Mutating a minibinder against a bacterial (2Fe-2S)-binding protein

The target is a bacterial (2Fe-2S)-binding protein, or possibly one domain of it.

Target sequence: MSKDENSWFKVCHQEEIPGDKVKKFSLDKVEILVAKSKKGFVAFPTMCPHMAEPLNESGLISDGLLTCSKHLWQWELSTGESKGVAEVDLLTYSTKIVDEYIWVYMDNELKYEYEEEEDDDFEW

Starting binder sequence: SKRRARRIEILFNSAVKAVRERDKKELIELWIQIVKIKFGVKERKIARKIAKIYARLLVDYLASQ

Structure prediction before any mutation:
Amino acid sequence: MSKDENSWFKVCHQEEIPGDKVKKFSLDKVEILVAKSKKGFVAFPTMCPHMAEPLNESGLISDGLLTCSKHLWQWELSTGESKGVAEVDLLTYSTKIVDEYIWVYMDNELKYEYEEEEDDDFEW
Amino acid sequence: SKRRARRIEILFNSAVKAVRERDKKELIELWIQIVKIKFGVKERKIARKIAKIYARLLVDYLASQ
């Protein structure tokens, strides 16, 4: 994956991204996902903001919405805006199209801050 | 609504699976989502307290089978 001096990565030809599935790419050892939205293409971290479910496995796309099938958190792909019960917006990388190729901006890996809920006294 | 009920059903079926797999974190989290959807509870700490009650009830019910 090539990188220019401004942290833009040339990822793939736009025809390689199907309209109904996410696709995973490695940018300088950081894994990201790319999906087609209503407004173009969106790039985002592989892990669900909820409990780090890999969205390349559990992510479903319908009508411009990304749904994690594990706990049904949902986002508007074009904006990253959370929908329904989702409590955290989807973090996204900037993208652009140059000569029909998708480029993604990454100067650092976007990461969620997962809340740790300890001392669960629930017994089986 | 029908969509709301379907979402609760999907989460409940996953909660049953979580009991069978002895996955406590998943079980409680699924009930948190069910409680938020069914009762409109917005605060996670409150939803978690209620979810533990429902998780206990499900475990006991399945153990009685």

All structures and binding outcomes here are computed predictions, and none comes from an experiment.

Candidate 1. The binder's D23 sits in a loop and only grazes target W124. What does D23W do?

Result: By the model, the candidate is far less likely to bind, and the starting design remains the running best. It cannot be placed reliably on the target, so there are no new contacts to interpret. The loop may lack room for a bulky ring, or may depend on the negative charge.

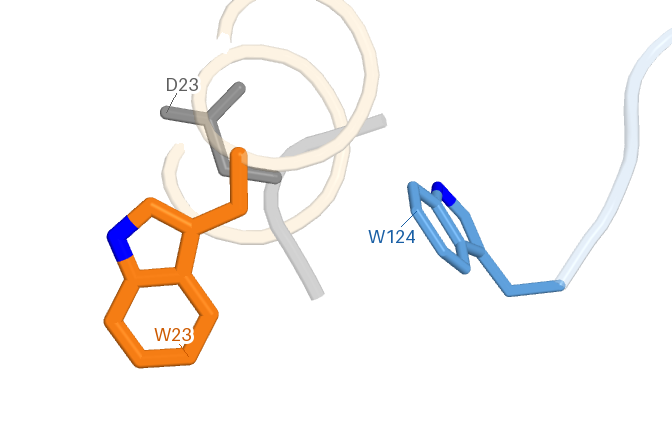
D23W is shown beside target W124, with the old side chain in gray, the new one in orange and the target in blue. The close-ups each come from a single predicted structure, whose polar contacts are dashed; only those that persist from model to model count as bonds in the text.

Candidate 2. On binder helix 3, K52 makes faint contact with target D121 and F122. How does K52H fare?

Result: The predicted chance of binding is about the same, and the mutation is not kept. Histidine hydrogen-bonds to target D120 and rests against F122. Binder K24 also gains contact with D120, while binder R44 and R48 stop packing against target E117, so gains and losses may cancel.

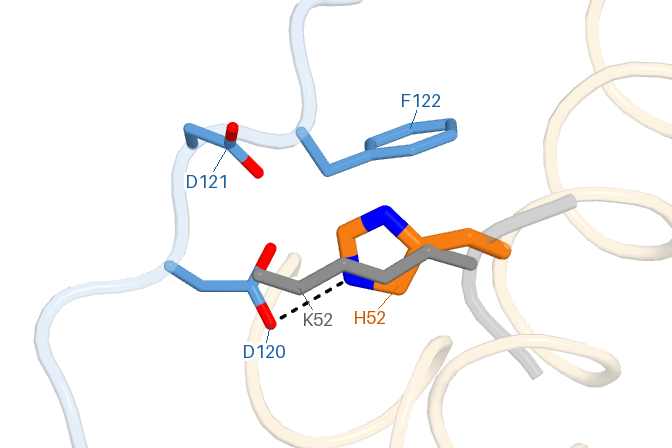
K52H is shown with target D120, D121 and F122.

Candidate 3. Q33, on binder helix 2, hydrogen-bonds to target W73. What follows from Q33Y?

Result: The model rates binding as less likely, so Q33 stays. No dependable bound arrangement emerges. Tyrosine can also form hydrogen bonds, but its large, rigid ring probably fits poorly where the flexible glutamine reaches the target strand.

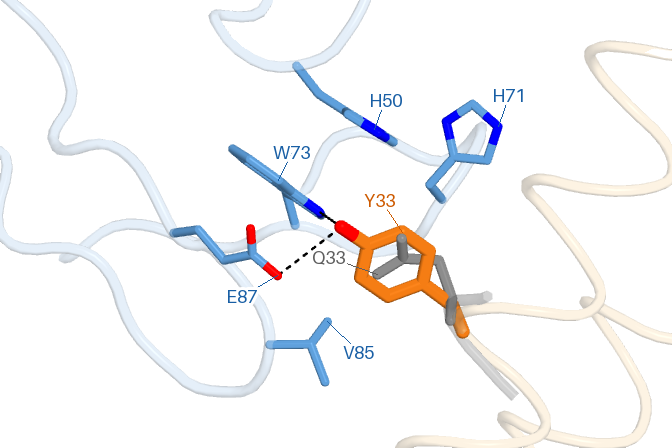
Q33Y is shown with target H50, H71, W73, V85 and E87.

Candidate 4. Back in the binder's loop, D23 lies at the edge of target W124. What is the effect of D23E?

Result: The modelled likelihood of binding hardly moves, and D23 is retained. Glutamate brushes W124 just as lightly. Together with D23W, this suggests that the loop accepts a little extra length when the side chain stays acidic.

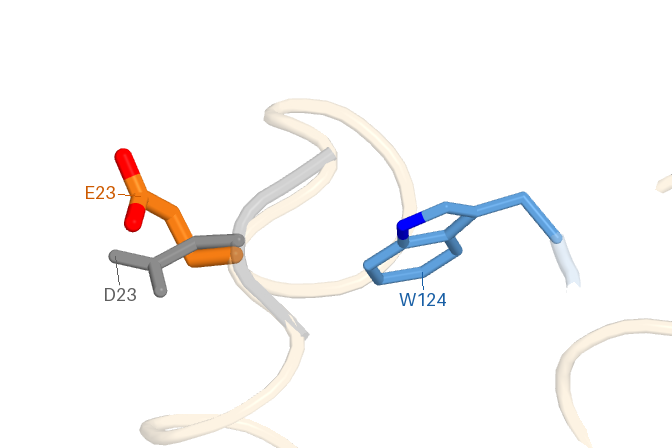
D23E is shown beside target W124.

Candidate 5. R7, on binder helix 1, lies against target L72. What happens with R7M?

Result: This candidate is more likely to bind, by the model, and becomes the running best. Methionine keeps the contact with L72, although binder R44 loses its packing against target E117. An uncharged, hydrophobic side chain is plausibly a better neighbor for leucine than arginine, whose charge is costly to shield from water.

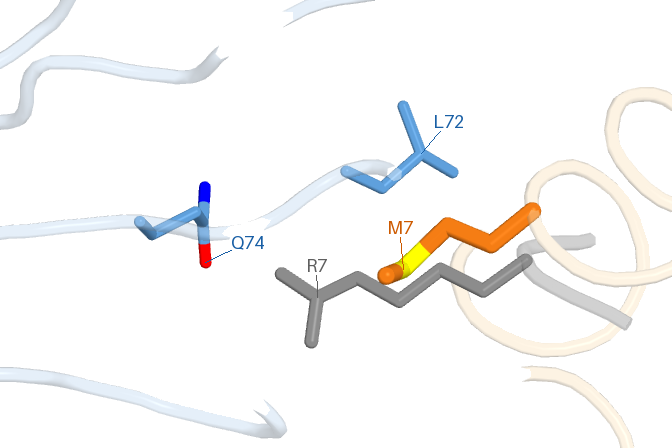
R7M is shown with target L72 and Q74.

Candidate 6. On binder helix 3, V59 rests against target W124. How does V59I compare?

Result: The model sees little difference, and V59 stays. Isoleucine touches both F122 and W124 on the target. Binder I10 gains contact with target L72 and binder K52 with F122, but binder L27 loses F122. The extra carbon seems to redistribute the packing without improving it.

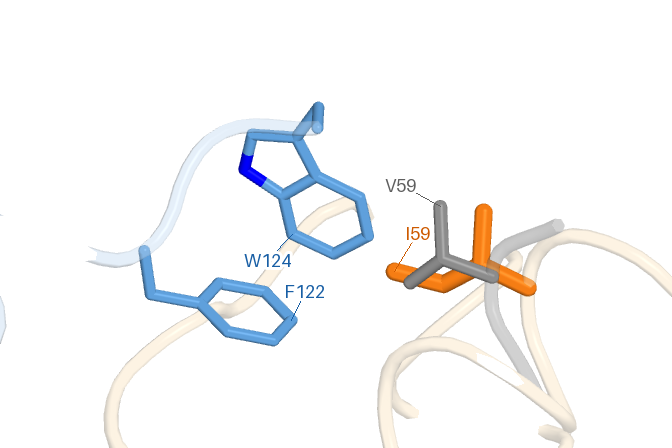
V59I is shown with target F122 and W124.

Candidate 7. R48, on binder helix 3, packs against target E117, forms salt bridges with E117 and D119, and hydrogen-bonds to the E118 backbone. What does R48G do?

Result: Binding becomes less likely in the model, so the mutation is dropped. Glycine makes no lasting target contact, and binder K24 and I28 lose target D119, though binder K25 gains E117. The lost contacts may matter, but glycine's tendency to loosen a helix could also be responsible.

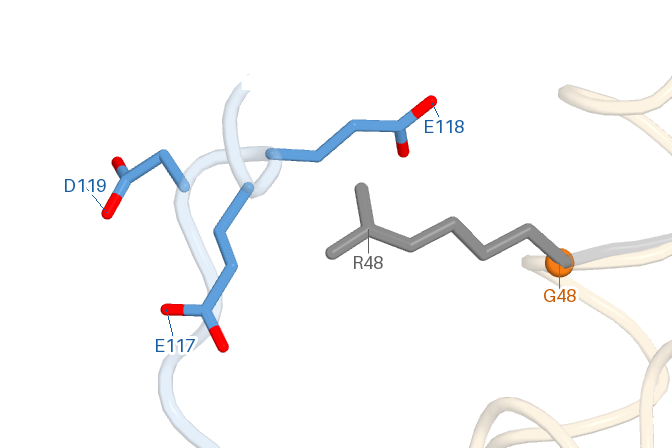
R48G is shown with target E117, E118 and D119.

Candidate 8. R56, also on binder helix 3, hydrogen-bonds to the backbone of target E123. What comes of R56K?

Result: The candidate is predicted to be about as likely to bind as the running best, which keeps R56. Lysine bonds to the same backbone, suggesting that either long, positive side chain can serve here.

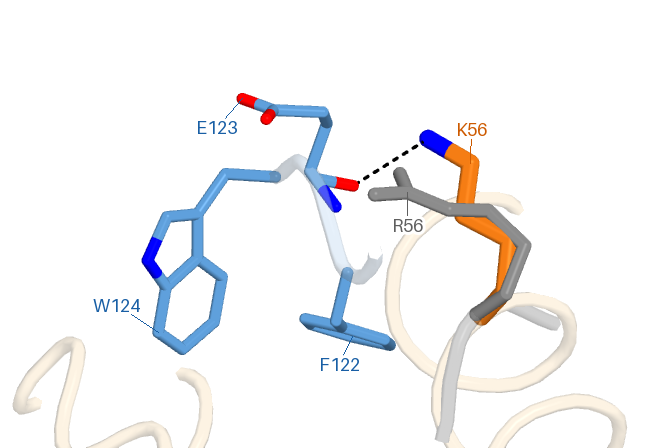
R56K is shown with target F122, E123 and W124.

Candidate 9. S14, on binder helix 1, has no consistent contact with the target. How does S14K fare?

Result: The model finds binding more likely, and the running best now carries R7M/S14K. Lysine hydrogen-bonds to the backbone of target S69. Its length probably lets it reach a loop that is too distant for serine.

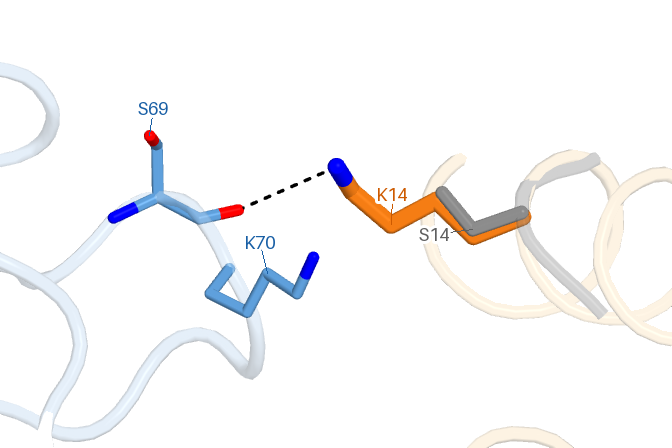
S14K is shown with target S69 and K70.

Candidate 10. E26, on binder helix 2, lies against target H71 and hydrogen-bonds to it. What happens with E26Y?

Result: The predicted likelihood of binding falls sharply, and E26 stays. The model finds no trustworthy placement for this binder. A likely reason is that tyrosine removes a carboxylate well suited to pairing with histidine and puts a bulky ring in its place.

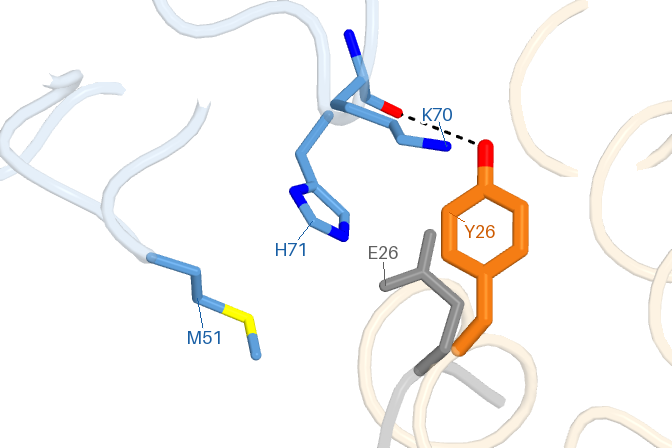
E26Y is shown with target M51, K70 and H71.

Candidate 11. With S14K in place, R56 on binder helix 3 still hydrogen-bonds to the backbone of target E123. What does R56K do in this setting?

Result: By the model, the chance of binding is essentially unchanged, and R56 remains. This time lysine only skims target F122, E123 and W124. Since the outcome is similar with or without the hydrogen bond, that bond probably contributes little.

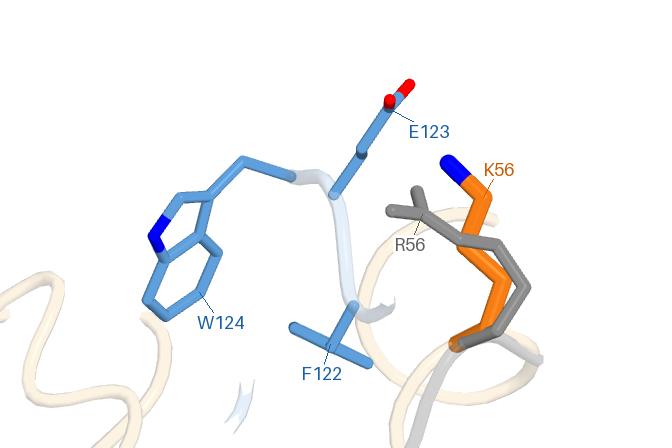
R56K is shown beside target F122, E123 and W124.

Candidate 12. In the running best, K52 on binder helix 3 packs against target D119 and forms salt bridges with D119 and D121. What follows from K52P?

Result: This binder is less likely to bind, according to the model, and is set aside. Proline makes only glancing contact with target F122. Binder R56 gains packing against F122, while binder K24 and I28 lose target D119. Because histidine was tolerated earlier, proline's disruption of the helix may matter more than the missing charge.

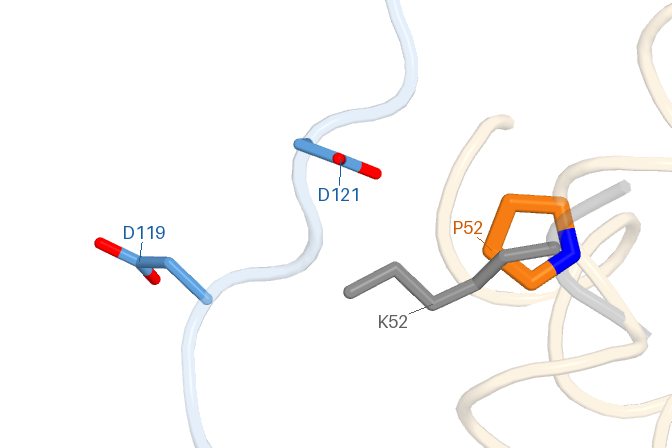
K52P is shown with target D119 and D121.

Candidate 13. L30, on binder helix 2, sits against target H71. What is the effect of L30S?

Result: Binding is far less likely, by the model, and L30 is kept. Serine scarcely reaches H71, while binder V59 gains contact with target F122. A small polar side chain probably leaves bare the part of the histidine ring that leucine covers.

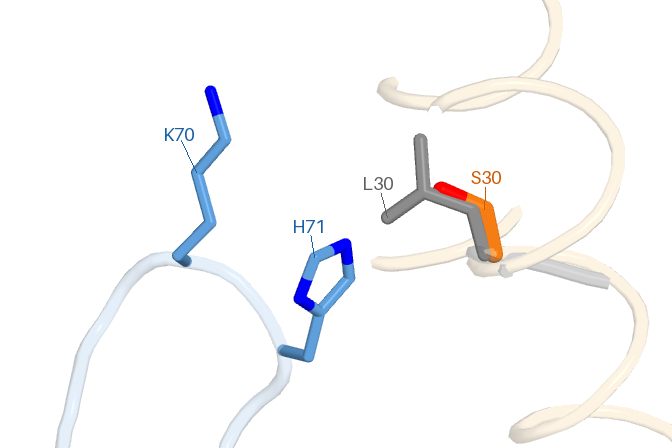
L30S is shown with target K70 and H71.

Candidate 14. The same binder leucine, packed against target H71, now becomes methionine. How does L30M compare with the running best?

Result: The model again makes binding far less likely, so L30 stays. Methionine still touches H71, and binder R44 gains a salt bridge with target E115. However, binder L11 loses target H71 and L72, and binder E29 loses H71. Taken with L30S, this suggests that hydrophobicity alone is not enough and that leucine's branched shape supports the surrounding packing.

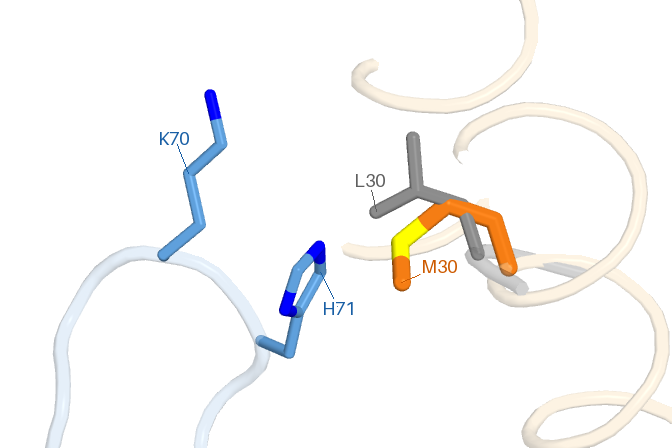
L30M is shown with target K70 and H71.

Candidate 15. E29, on binder helix 2, hydrogen-bonds to target H50 and packs against H50, M51 and H71, close to the like charge of target E117. What does E29Q do?

Result: The computed chance of binding drops steeply, and the mutation is discarded. Glutamine keeps the H50 hydrogen bond and the M51 contact but no longer packs against either histidine. Binder K24, I28 and K36 lose contacts with target D119, F122 and V85 respectively, while binder V59 gains F122. The carboxylate's value beside the histidines apparently outweighs any repulsion from E117.

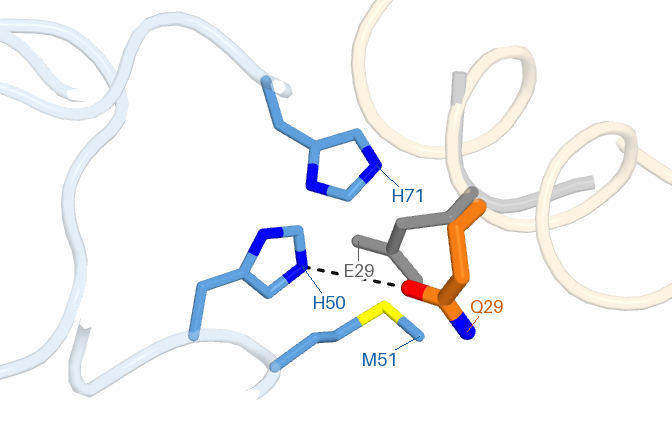
E29Q is shown with target H50, M51 and H71.

Candidate 16. I37, on binder helix 2, rests against target V85. What happens with I37R?

Result: The candidate is far more likely to bind, by the model, and I37R joins the running best. Arginine preserves the V85 contact and adds a hydrogen bond to the backbone of target L72. Binder K24 and I28 also shift from target D119 to D120. Arginine's hydrocarbon stem probably stands in for isoleucine while its polar tip anchors the helix to the target strand.

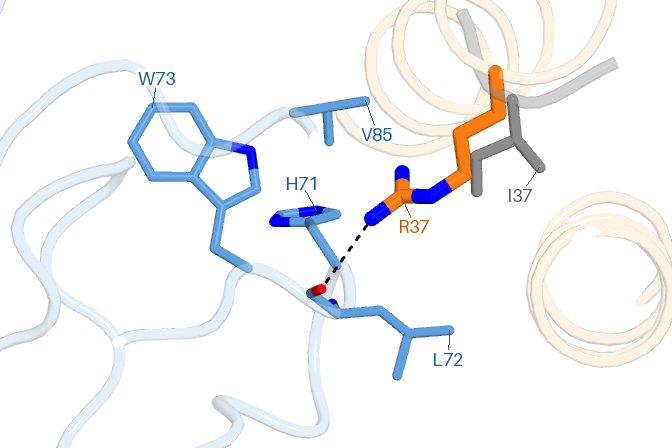
I37R is shown with target H71, L72, W73 and V85.

Candidate 17. R48, on binder helix 3, now forms salt bridges with target E117 and D120, while still packing against E117 and bonding to the E118 backbone. What comes of R48N?

Result: Binding is about equally likely in the model, and R48 stays. Asparagine holds no stable target contact. Binder K25 gains target E117, binder K52 gains a salt bridge with target D121, and binder I28 moves from target D120 to F122. These neighbors may compensate. R48G also removed arginine's contacts, so its penalty may reflect glycine's flexibility, although it was made in a different running best.

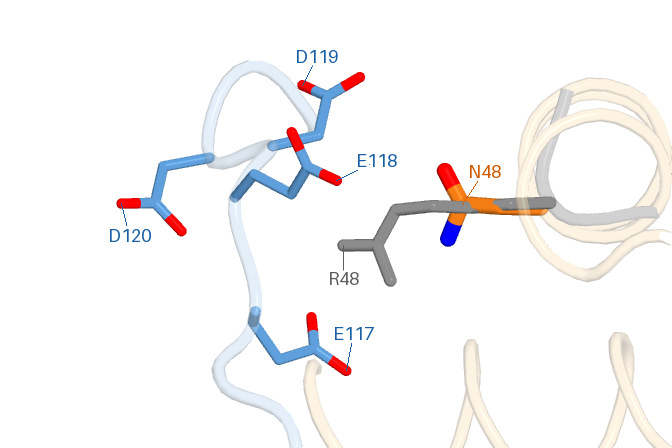
R48N is shown with target E117, E118, D119 and D120.

The best design overall carries R7M/S14K/I37R. By the model, it is far more likely to bind than the starting design, and its interface is predicted with confidence.

Final binder sequence: SKRRARMIEILFNKAVKAVRERDKKELIELWIQIVKRKFGVKERKIARKIAKIYARLLVDYLASQ

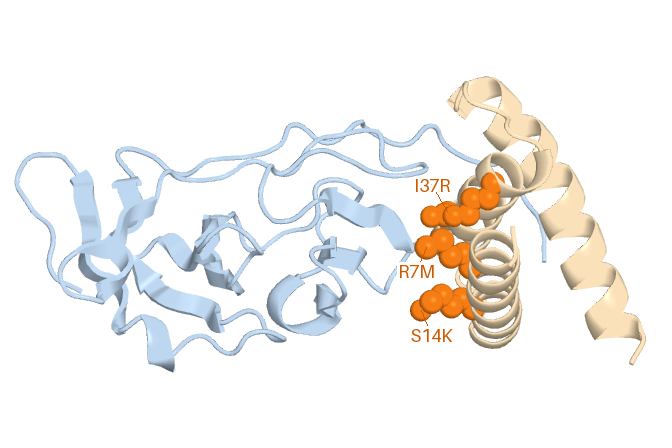
The final complex is shown with the target in pale blue, the binder in pale orange and the R7M/S14K/I37R side chains as orange spheres.

The predictions favor a binder whose helix 2 fits closely against target H50, M51, H71 and W73. On the binder, that means glutamates at 26 and 29 to pair with the histidines, leucine at 30 to cover H71, and glutamine at 33 to bond with W73. Aromatic rings at 26 or 33 are disfavored, as is serine at 30, and even the conservative L30M and E29Q carry large predicted costs.

Around this core, the model prefers a hydrophobic methionine at binder position 7, against target L72, and long hydrogen-bond donors that reach the target backbone. Lysine at 14 reaches S69, and arginine at 37, the largest predicted gain, reaches L72 while still covering V85.

The target's acidic tail, from E117 to W124, appears more forgiving. It meets positive side chains such as binder K24, R44, R48 and K52, while binder L27, A55 and V59 pack against its aromatic rings. R48N, K52H, R56K and V59I are each tolerated without predicted benefit. In this region, the predictions favor keeping glycine and proline out of helix 3 at 48 and 52, and keeping an acidic residue rather than tryptophan at loop position 23.